Antibody replacements at a helical surface of RimO

The surface this antibody covers is a patch of helices and loops on the N-terminal MTTase domain of RimO, the ribosomal protein uS12 methylthiotransferase of Nitratidesulfovibrio vulgaris. It mixes leucines and valines with charged side chains, most of them acidic.

Target sequence: ISVYSISLGCPKNRVDTEHLLGSLGVAVQPVEHLSRADVVLINTCGFILPAVEESVRTIVETIDDLSGLRKRPLLAVAGCLVGRYGAKELASELPEVDVWLPNQDITAWPAMLAHALK

Starting antibody Fv: VH: QVQLVQSGAEVKKPGASVKVSCKASGYTFRRYRIHWVRQAPGQGLEWMGYINPNSRTTKYNEKFRGKATMTSDTSASTAYMELSSLRSDDTAVYYCARTQILLPRLDYWGQGTTVTVSS VL: DIVMTQSPSTLSASVGDRVTITCKASQDIETWLAWYQQKPGKAPKLLISDATSLESGVPSRFSGSGSGTEFTLTISSLQPDDFATYFCQQVDSLTWTFGQGTKLEIK

Co-folded model of the target and the binder:
């Protein structure tokens, strides 16, 4: 499974992204281009307004980039933004995102991502 | 540049309805909520609700539920608010304003539309 | 609904003065607060978001502070262009509410 990841904001988000990728094991291959990915993962920040702005901008820009691909990767968004707003509101606002990964239980992320890939 | 241009002033009789338009330019219309805010003469600002043009989801201040109907036309980059069963206390300036999705601030405002309800 | 209470309702000041306007929320809203300036016959203009973040193009003499239930807008050296009405707005809850406004008048 090819994964393109974007980690925003704080060092904790980078550590959480690395933990998720490690939990999926040797089946995960990081890639450097959106067009080569099976999954695009954005790990967001939402502690302060500028971080929310950066997170929303990154999500929207990524959605637009993915719309031009013949084979569209699965788009997953995780991190503090999800905890702040909740998946239901986020799905209503940004229906182009395939999976919203809640911040409360990082250990559940691999199972949720594996389920969405089916 | 970002601009919200509203339809012109309206004078209505009680019982009529009015539909105010808000045409957006200079940004990606579907990516921003359009809010409506009312200001009665000599009064403060009162939030009425919003529409999300991407999903067509609306949210109303309870006070205006049933009075206001918010819609949008993405192909025209235009939001609308219809006020029904007008009364004299609906006399006010009505503003549209936008927020970026999930960023709760009204960063650009229309010029306002004066609605006058008189017999 | 969250009630936003501004004080004072009217403030008289001279050019060059430092002025402070306060806004109190009826419950904890963290930093989910914005400040707007409105001149007669004009739409409101966003000054500050997230309690302290100055919007692009807003003069640096404007600043915001506070969190929780008590917030302030400060103009460090009042200019002629600053005579206007100022509103705070909470954006934390399901229904957004404005303060009643503070009119800043020339002394």
């Amino acid at each position: 499974i090819s994964v393109y990841s974007i980690s925003l904001g704080c060092p904790k988000n980078r550590v959480d992204t690395e933990h998720l990728l490690g939990s999926l094991g040797v089946a995960v291959q990081p890639v450097e281009h959106l067009s080569r990915a099976d999954v695009v993962l954005i790990n967001t920040c939402g502690f302060i307004l500028p971080a929310v702005e950066e997170s929303v901008r990154t999500i929207v820009e990524t959605i637009d980039d993915l719309s031009g691909l013949r084979k569209r990767p699965l788009l997953a968004v995780a991190g503090c933004l999800v905890g702040r707003y909740g998946a239901k509101e986020l799905a209503s606002e940004l229906p182009e995102v395939d999976v919203w990964l809640p911040n409360q239980d990082i250990t559940a992320w691999p199972a949720m991502l594996a389920h969405a890939l089916k | 540049q970002v601009q919200l241009v509203q339809s012109g002033a309206e004078v209505k009789k009680p019982g009529a309805s009015v539909k105010v338009s808000c045409k957006a330019s200079g940004y990606t219309f579907r990516r921003y909520r359009i809010h409506w805010v009312r200001q009665a003469p000599g009064q403060g600002l009162e939030w009425m609700g919003y529409i999300n043009p991407n999903s067509r989801t609306t949210k109303y201040n309870e006070k205006f539920r049933g009075k206001a109907t918010m819609t949008s036309d993405t192909s025209a980059s235009t939001a609308y608010m219809e006020l029904s069963s007008l009364r004299s206390d609906d006399t006010a300036v009505y503003y549209c304003a936008r927020t970026q999705i999930l960023l709760p601030r009204l960063d650009y405002w229309g010029q306002g539309t004066t609605v006058t309800v008189s017999s | 609904d969250i009630v936003m209470t501004q004080s004072p309702s009217t403030l008289s000041a001279s050019v060059g003065d430092r002025v402070t306007i306060t806004c109190k929320a009826s419950q904890d809203i963290e930093t989910w607060l914005a400040w707007y300036q409105q001149k007669p016959g004009k739409a409101p203009k966003l000054l500050i978001s997230d309690a302290t973040s100055l919007e692009s193009g807003v003069p640096s003499r404007f600043s915001g502070s506070g969190s929780g239930t008590e917030f302030t807008l400060t103009i460090s050296s009042l200019q002629p262009d600053d005579f206007a009405t100022y509103f705070c707005q909470q954006v934390d809850s399901l229904t957004w509410t404005f303060g009643q406004g503070t009119k800043l008048e020339i002394k």

Every structure here is predicted, and every change in binding is a computer model's estimate rather than a measurement. Antibody residues are labelled heavy or light and numbered sequentially along each chain, while residues without a chain label belong to the target.

At the start, heavy L102 and L103 in CDR-H3 lie against the target's helices, and heavy R30, R31, R33 and R105 form salt bridges with its acidic residues. Each round makes one or two replacements in the best design so far, called the reference.

1. Q: What does heavy L102N do in CDR-H3? A: The modelled interaction gets weaker. The leucine nestles among V56, L81, Y85 and L90, with its backbone hydrogen-bonded to Y85. The variant has no reliable predicted pose, but asparagine's polar amide is probably a poor match for such greasy surroundings. The reference stays.

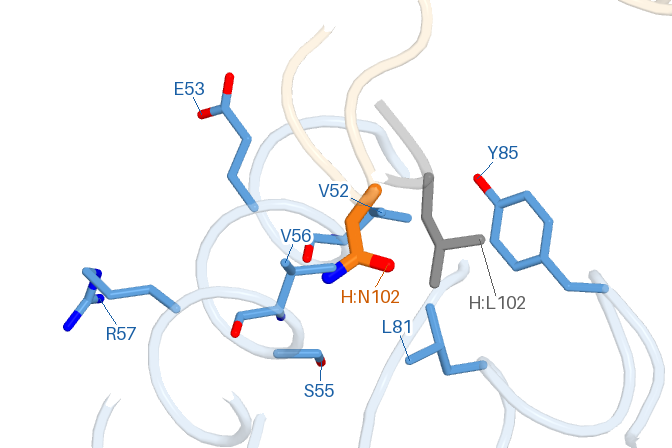
Heavy L102N laid onto the earlier design's pose near V56, L81 and Y85, with the old side chain gray, the new one orange and target residues blue. Throughout, dashed lines are the polar contacts of just the one model drawn; only those that persist from model to model count as bonds in the text.

2. Q: How do heavy R31N and heavy R105K fare together? A: They rank worse and are dropped. In CDR-H1, heavy R31 rests on V60 and pairs with D64 and E96, while heavy R105 in CDR-H3 pairs with E53. Asparagine gives up the charge, and lysine keeps it on a different end group. The variant cannot be placed with confidence, and either replacement could be responsible.

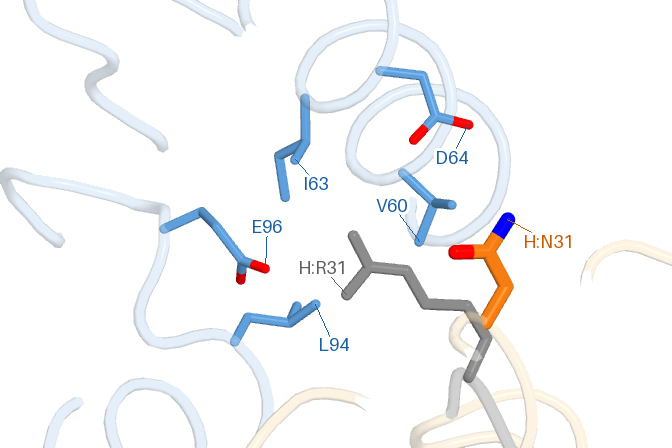
Heavy R31N beside V60, D64 and E96.

3. Q: What happens with heavy L102G? A: It ranks worse, so leucine stays. Glycine has no side chain to fill the space among V56, L81, Y85 and L90, and it may loosen the loop too. Both explanations are inferences, since the variant's pose is uncertain.

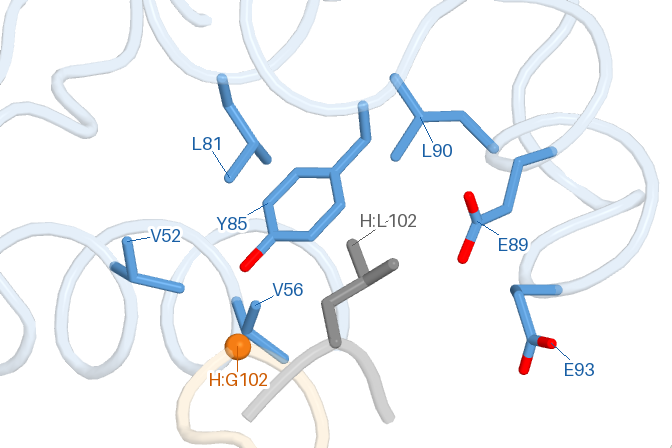
Heavy L102G laid onto the earlier design's pose among V56, L81, Y85 and L90.

4. Q: What about heavy R31I with heavy L103N? A: The pair weakens the modelled interaction and is not kept. Isoleucine cannot form the arginine's salt bridges to D64 and E96, and asparagine puts a polar group where leucine meets V52 and E53. No dependable pose emerges, and the two effects cannot be separated.

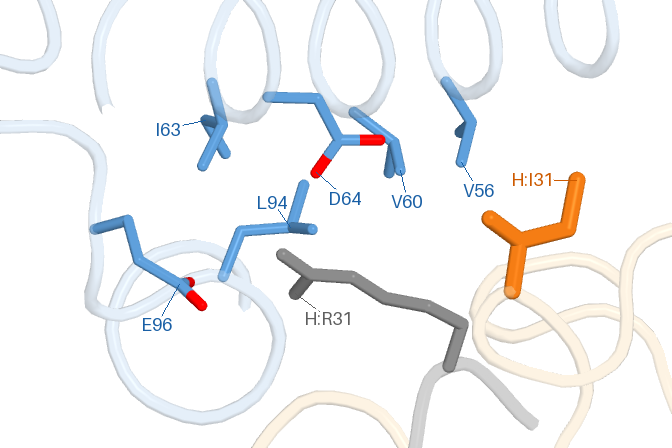
Heavy R31I with V60, D64 and E96 nearby.

5. Q: How does heavy L103W compare with the reference? A: It ranks worse, leaving the reference unchanged. Tryptophan is hydrophobic like leucine, but its broad, rigid rings may be hard to accommodate beside V52 and E53. The prediction is too uncertain to show where they go.

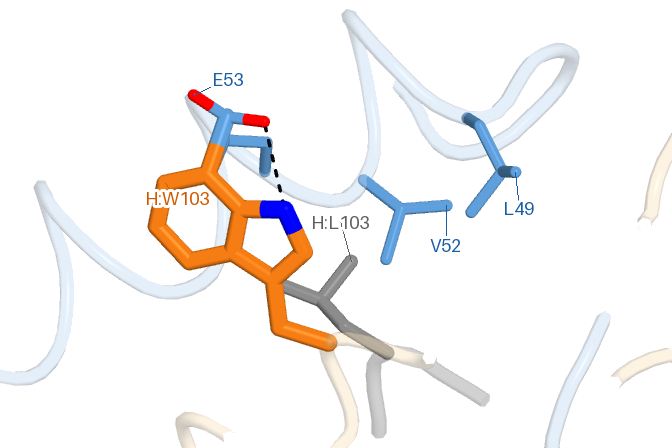
Heavy L103W next to L49, V52 and E53.

6. Q: What does heavy L103I do? A: The modelled interaction gets stronger, and this variant becomes the reference. Leucine touches V52 and E53, whereas isoleucine touches E53 and V56. Heavy N52 also settles against E93. The two side chains are equal in size and both nonpolar, so the gain probably comes from shape: isoleucine branches closer to the backbone.

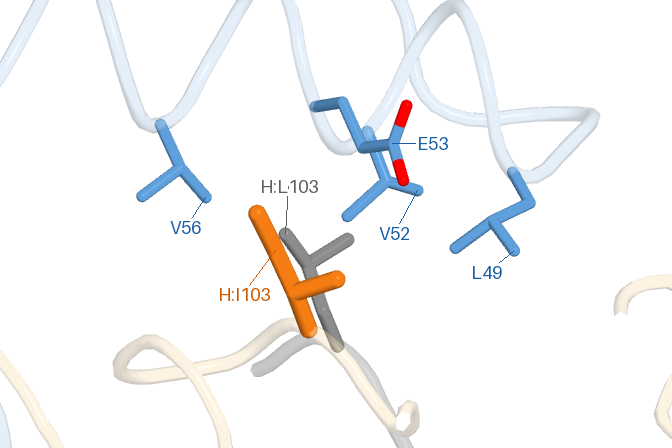
Heavy L103I alongside V52, E53 and V56.

7. Q: What follows from heavy I103R? A: The design ranks far worse, and isoleucine stays. Arginine might seem a natural partner for E53, but it replaces a compact group lying against E53 and V56 with a long, charged one. The variant finds no convincing pose, and the result suggests that close nonpolar contact matters more here than opposite charge.

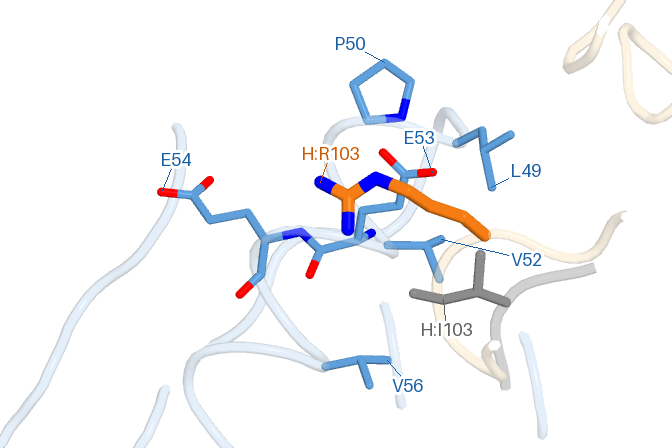
Heavy I103R laid onto the earlier design's pose near V52, E53 and V56.

8. Q: How do heavy R33Y and heavy T99S fare? A: They rank better, and both enter the reference. In CDR-H1, the arginine's salt bridge to E93 gives way to a tyrosine that both lies against E93 and hydrogen-bonds to it. Heavy 99 has no lasting target contact before or after. Elsewhere, heavy I103 trades V56 for L49, light E30 pairs with R84 and light W32 reaches V52, while heavy N52 loses its packing against E93 and heavy L102 its backbone bond to Y85. The tyrosine is a plausible contributor, but neither replacement is tested alone.

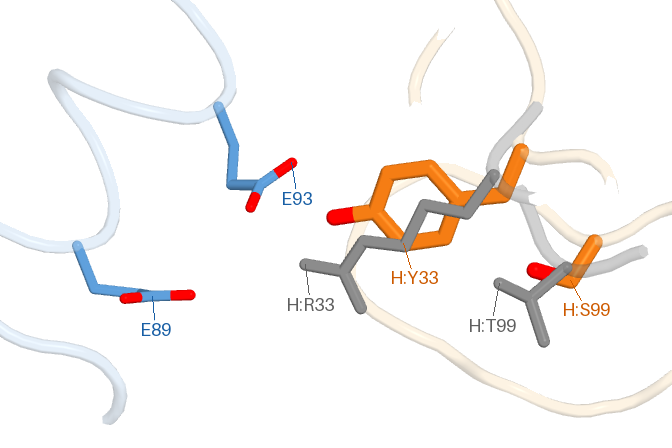
Heavy R33Y and heavy T99S, shown with E89 and E93.

9. Q: What comes of heavy T57I plus heavy I103Y? A: The modelled interaction weakens, so neither is kept. In CDR-H2, heavy 57 exchanges a hydrogen bond to E93 for contact with S92, as isoleucine has no hydroxyl. Tyrosine at heavy 103 keeps L49 and E53 but misses V52, which isoleucine touches in the current reference. Either loss may outweigh the return of heavy L102's backbone bond to Y85.

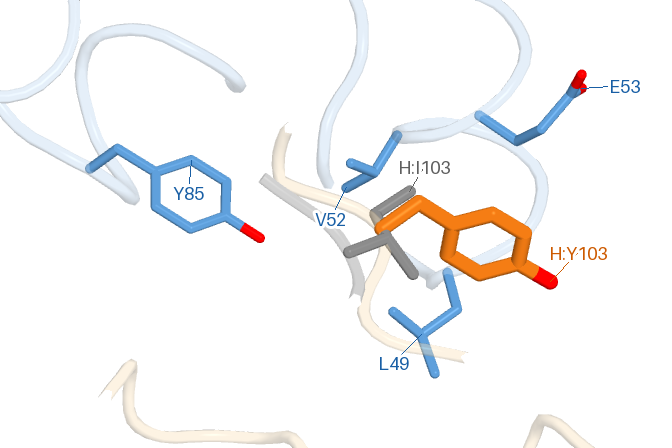
Heavy I103Y near L49, V52, E53 and Y85.

10. Q: Where does heavy L102Y rank? A: Far worse, so leucine remains. The tyrosine still meets Y85 and L90, but it leaves V56 and lies against E89 and E93. Heavy P104 picks up L49, while heavy Y50 loses a hydrogen bond to E93 and light D92 a salt bridge to R84. The ring seems too large for leucine's niche and may unsettle the surrounding interface.

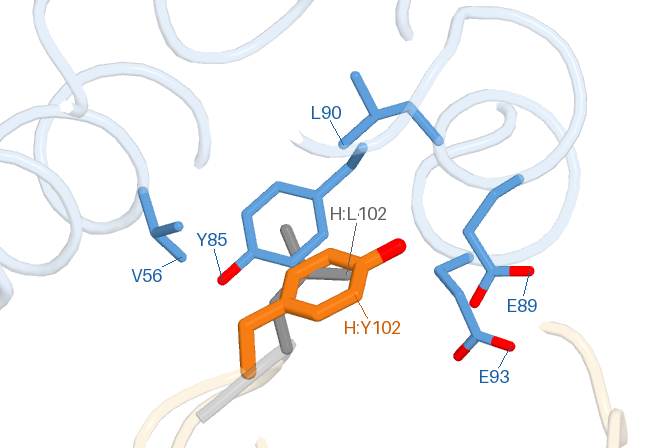
Heavy L102Y among V56, Y85, E89, L90 and E93.

11. Q: What does light W96P do in CDR-L3? A: It strengthens the modelled interaction and is carried forward. Neither tryptophan nor proline makes sustained contact with the target, so direct contacts do not explain this. Backbone hydrogen bonds do appear between heavy L102 and Y85 and between light D92 and R84. Proline may help indirectly, by restraining its loop or making room for neighbours.

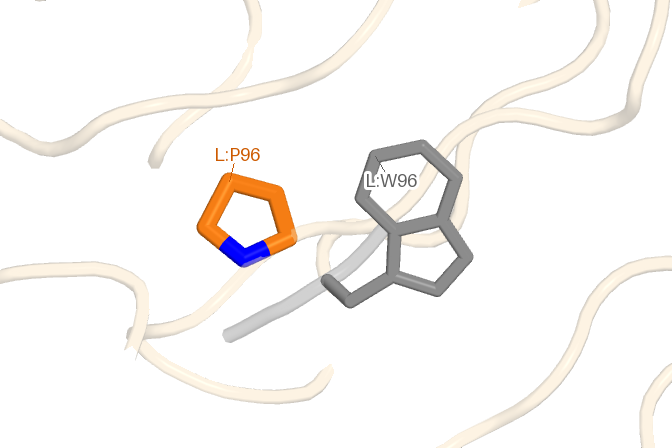
Light W96P, with the old binder laid onto the new pose and no target residue close enough to draw.

12. Q: What is the effect of heavy T57Y with heavy Q100L? A: The rank is about the same, and the reference stands. Tyrosine swaps threonine's hydrogen bond to E93 for one to E89 and spreads over E89, S92 and E93. In CDR-H3, leucine gives up glutamine's bond to the E53 backbone and leans on E53, V56 and R57. Heavy I101 gains V56, but light D50 leaves L49 and heavy R105 nears the similarly charged R57. Gains and losses may cancel.

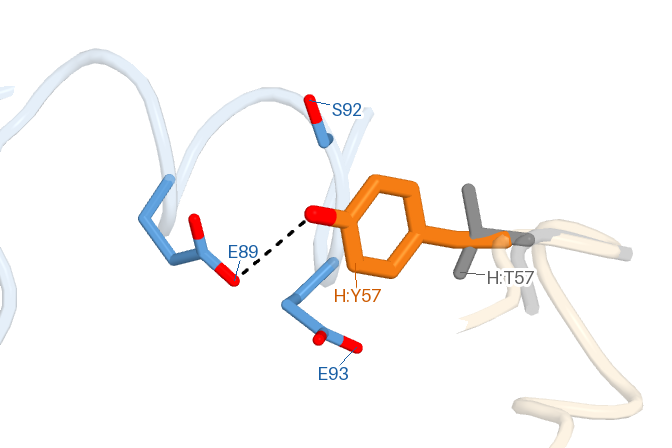
Heavy T57Y beside E89, S92 and E93.

13. Q: How about heavy N54I with heavy I103Y? A: The modelled interaction gets much weaker, and both are dropped. In CDR-H2, heavy 54 trades its hydrogen bond to E96 for nonpolar contact with P95. Tyrosine at heavy 103 retains only L49, losing V52 and E53, although light L94 gains contact with E93. Both sites give something up, so the cost may be shared.

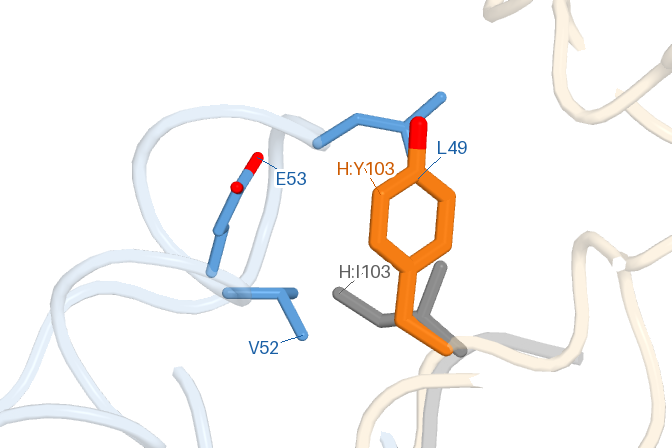
Heavy I103Y with L49, V52 and E53.

14. Q: What do heavy I103W and light L94I do together? A: They rank far worse and are set aside. Tryptophan touches only E53, giving up L49 and V52, while light 94 in CDR-L3 contacts E89 either way. The contacts and round 5 point toward the tryptophan, though a cost from the light replacement cannot be excluded.

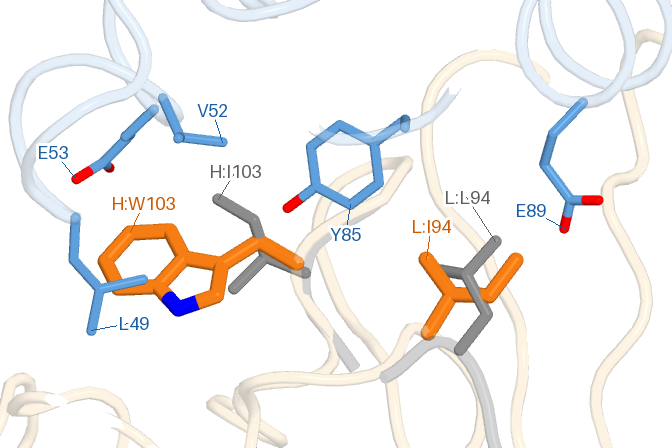
Heavy I103W and light L94I, shown with L49, V52, E53 and E89.

15. Q: What happens with heavy Y33R and heavy Q100P? A: The design ranks worse, and the reference holds. Arginine restores the salt bridge to E93 and bonds to its backbone, but the tyrosine's packing is gone. Proline loses glutamine's bond to the E53 backbone and makes no lasting contact of its own. Heavy I101 gains V56, while heavy N52 loses its hydrogen bond to E93. Proline could also reshape CDR-H3, so this does not isolate heavy 33.

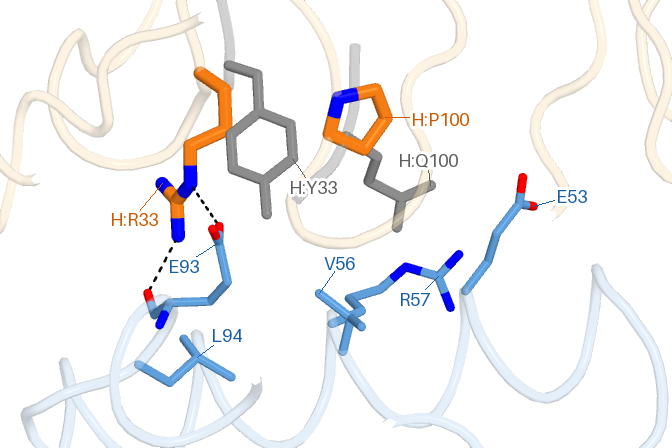
Heavy Y33R and heavy Q100P near E53, V56, R57 and E93.

16. Q: How does heavy R30S fare in CDR-H1? A: The modelled interaction is essentially unchanged, and the reference keeps arginine. The salt bridge to D64 disappears, and serine adds no persistent contact. That bridge may be dispensable because heavy R31 also pairs with D64.

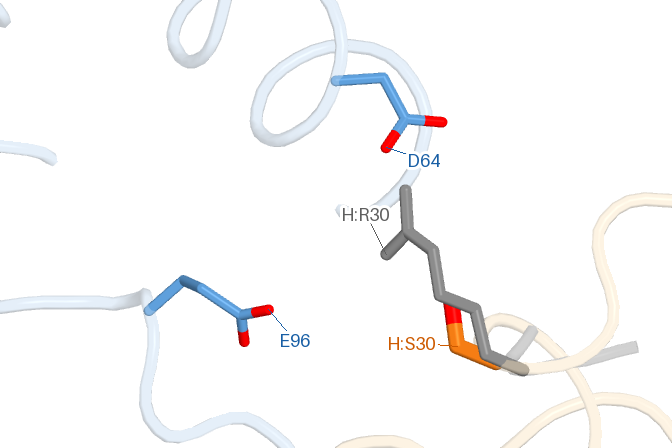
Heavy R30S with D64 and E96.

17. Q: What does heavy Q100E do? A: It ranks about level with the reference and is not adopted. Glutamine's bond to the E53 backbone gives way to a salt bridge with R57. However, the new negative charge sits near E53, and heavy R105 ends up close to R57. Repulsion plausibly offsets the attraction.

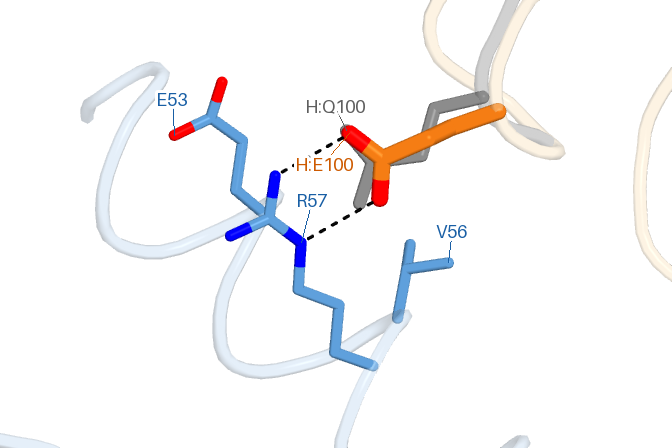
Heavy Q100E beside E53, V56 and R57.

The best design overall is the reference from round 11, which ranks far better than the start. It carries heavy R33Y, heavy T99S, heavy L103I and light W96P.

Final sequence: VH: QVQLVQSGAEVKKPGASVKVSCKASGYTFRRYYIHWVRQAPGQGLEWMGYINPNSRTTKYNEKFRGKATMTSDTSASTAYMELSSLRSDDTAVYYCARSQILIPRLDYWGQGTTVTVSS VL: DIVMTQSPSTLSASVGDRVTITCKASQDIETWLAWYQQKPGKAPKLLISDATSLESGVPSRFSGSGSGTEFTLTISSLQPDDFATYFCQQVDSLTPTFGQGTKLEIK

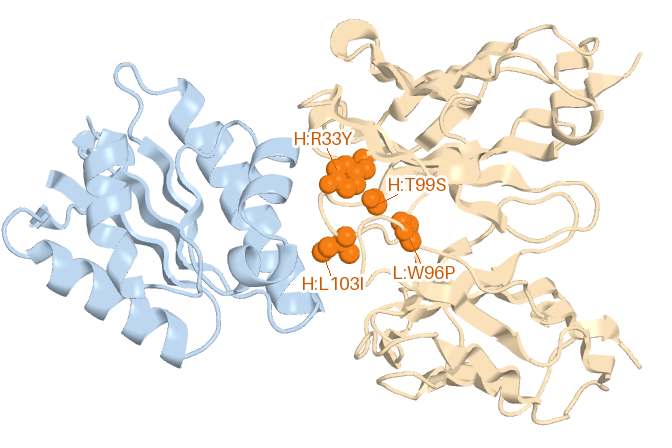
The whole final complex, with the target pale blue, the antibody pale orange and the side chains that differ from the start as orange spheres.

For this target, the predictions favor medium-sized aliphatic side chains in CDR-H3. Leucine at heavy 102 fits among V56, Y85 and L90, and isoleucine at heavy 103 covers L49, V52 and E53. Light W32 extends this contact across L49, V52 and R84, and light D92 pairs with R84. Away from direct contact, proline is preferred to tryptophan at light 96.

Around that core, the best-ranked design meets acidic residues with hydrogen-bond donors and positive charges. Heavy Y33, Y50, N52 and T57 surround the target's E93, and heavy N54 bonds to E96. Heavy R31 pairs with D64 and E96, heavy K59 with E89, and heavy R105 with E53, though none of these residues is tested alone. Heavy 30 tolerates serine and heavy 100 tolerates glutamate.

The predictions argue against shrinking heavy 102 to glycine, and against polar, charged or bulky aromatic side chains in the core formed by heavy 102 and 103. More tentatively, since the evidence comes from paired replacements, they discourage exchanging the polar side chains at heavy 31, 54 and 57 for purely hydrophobic ones.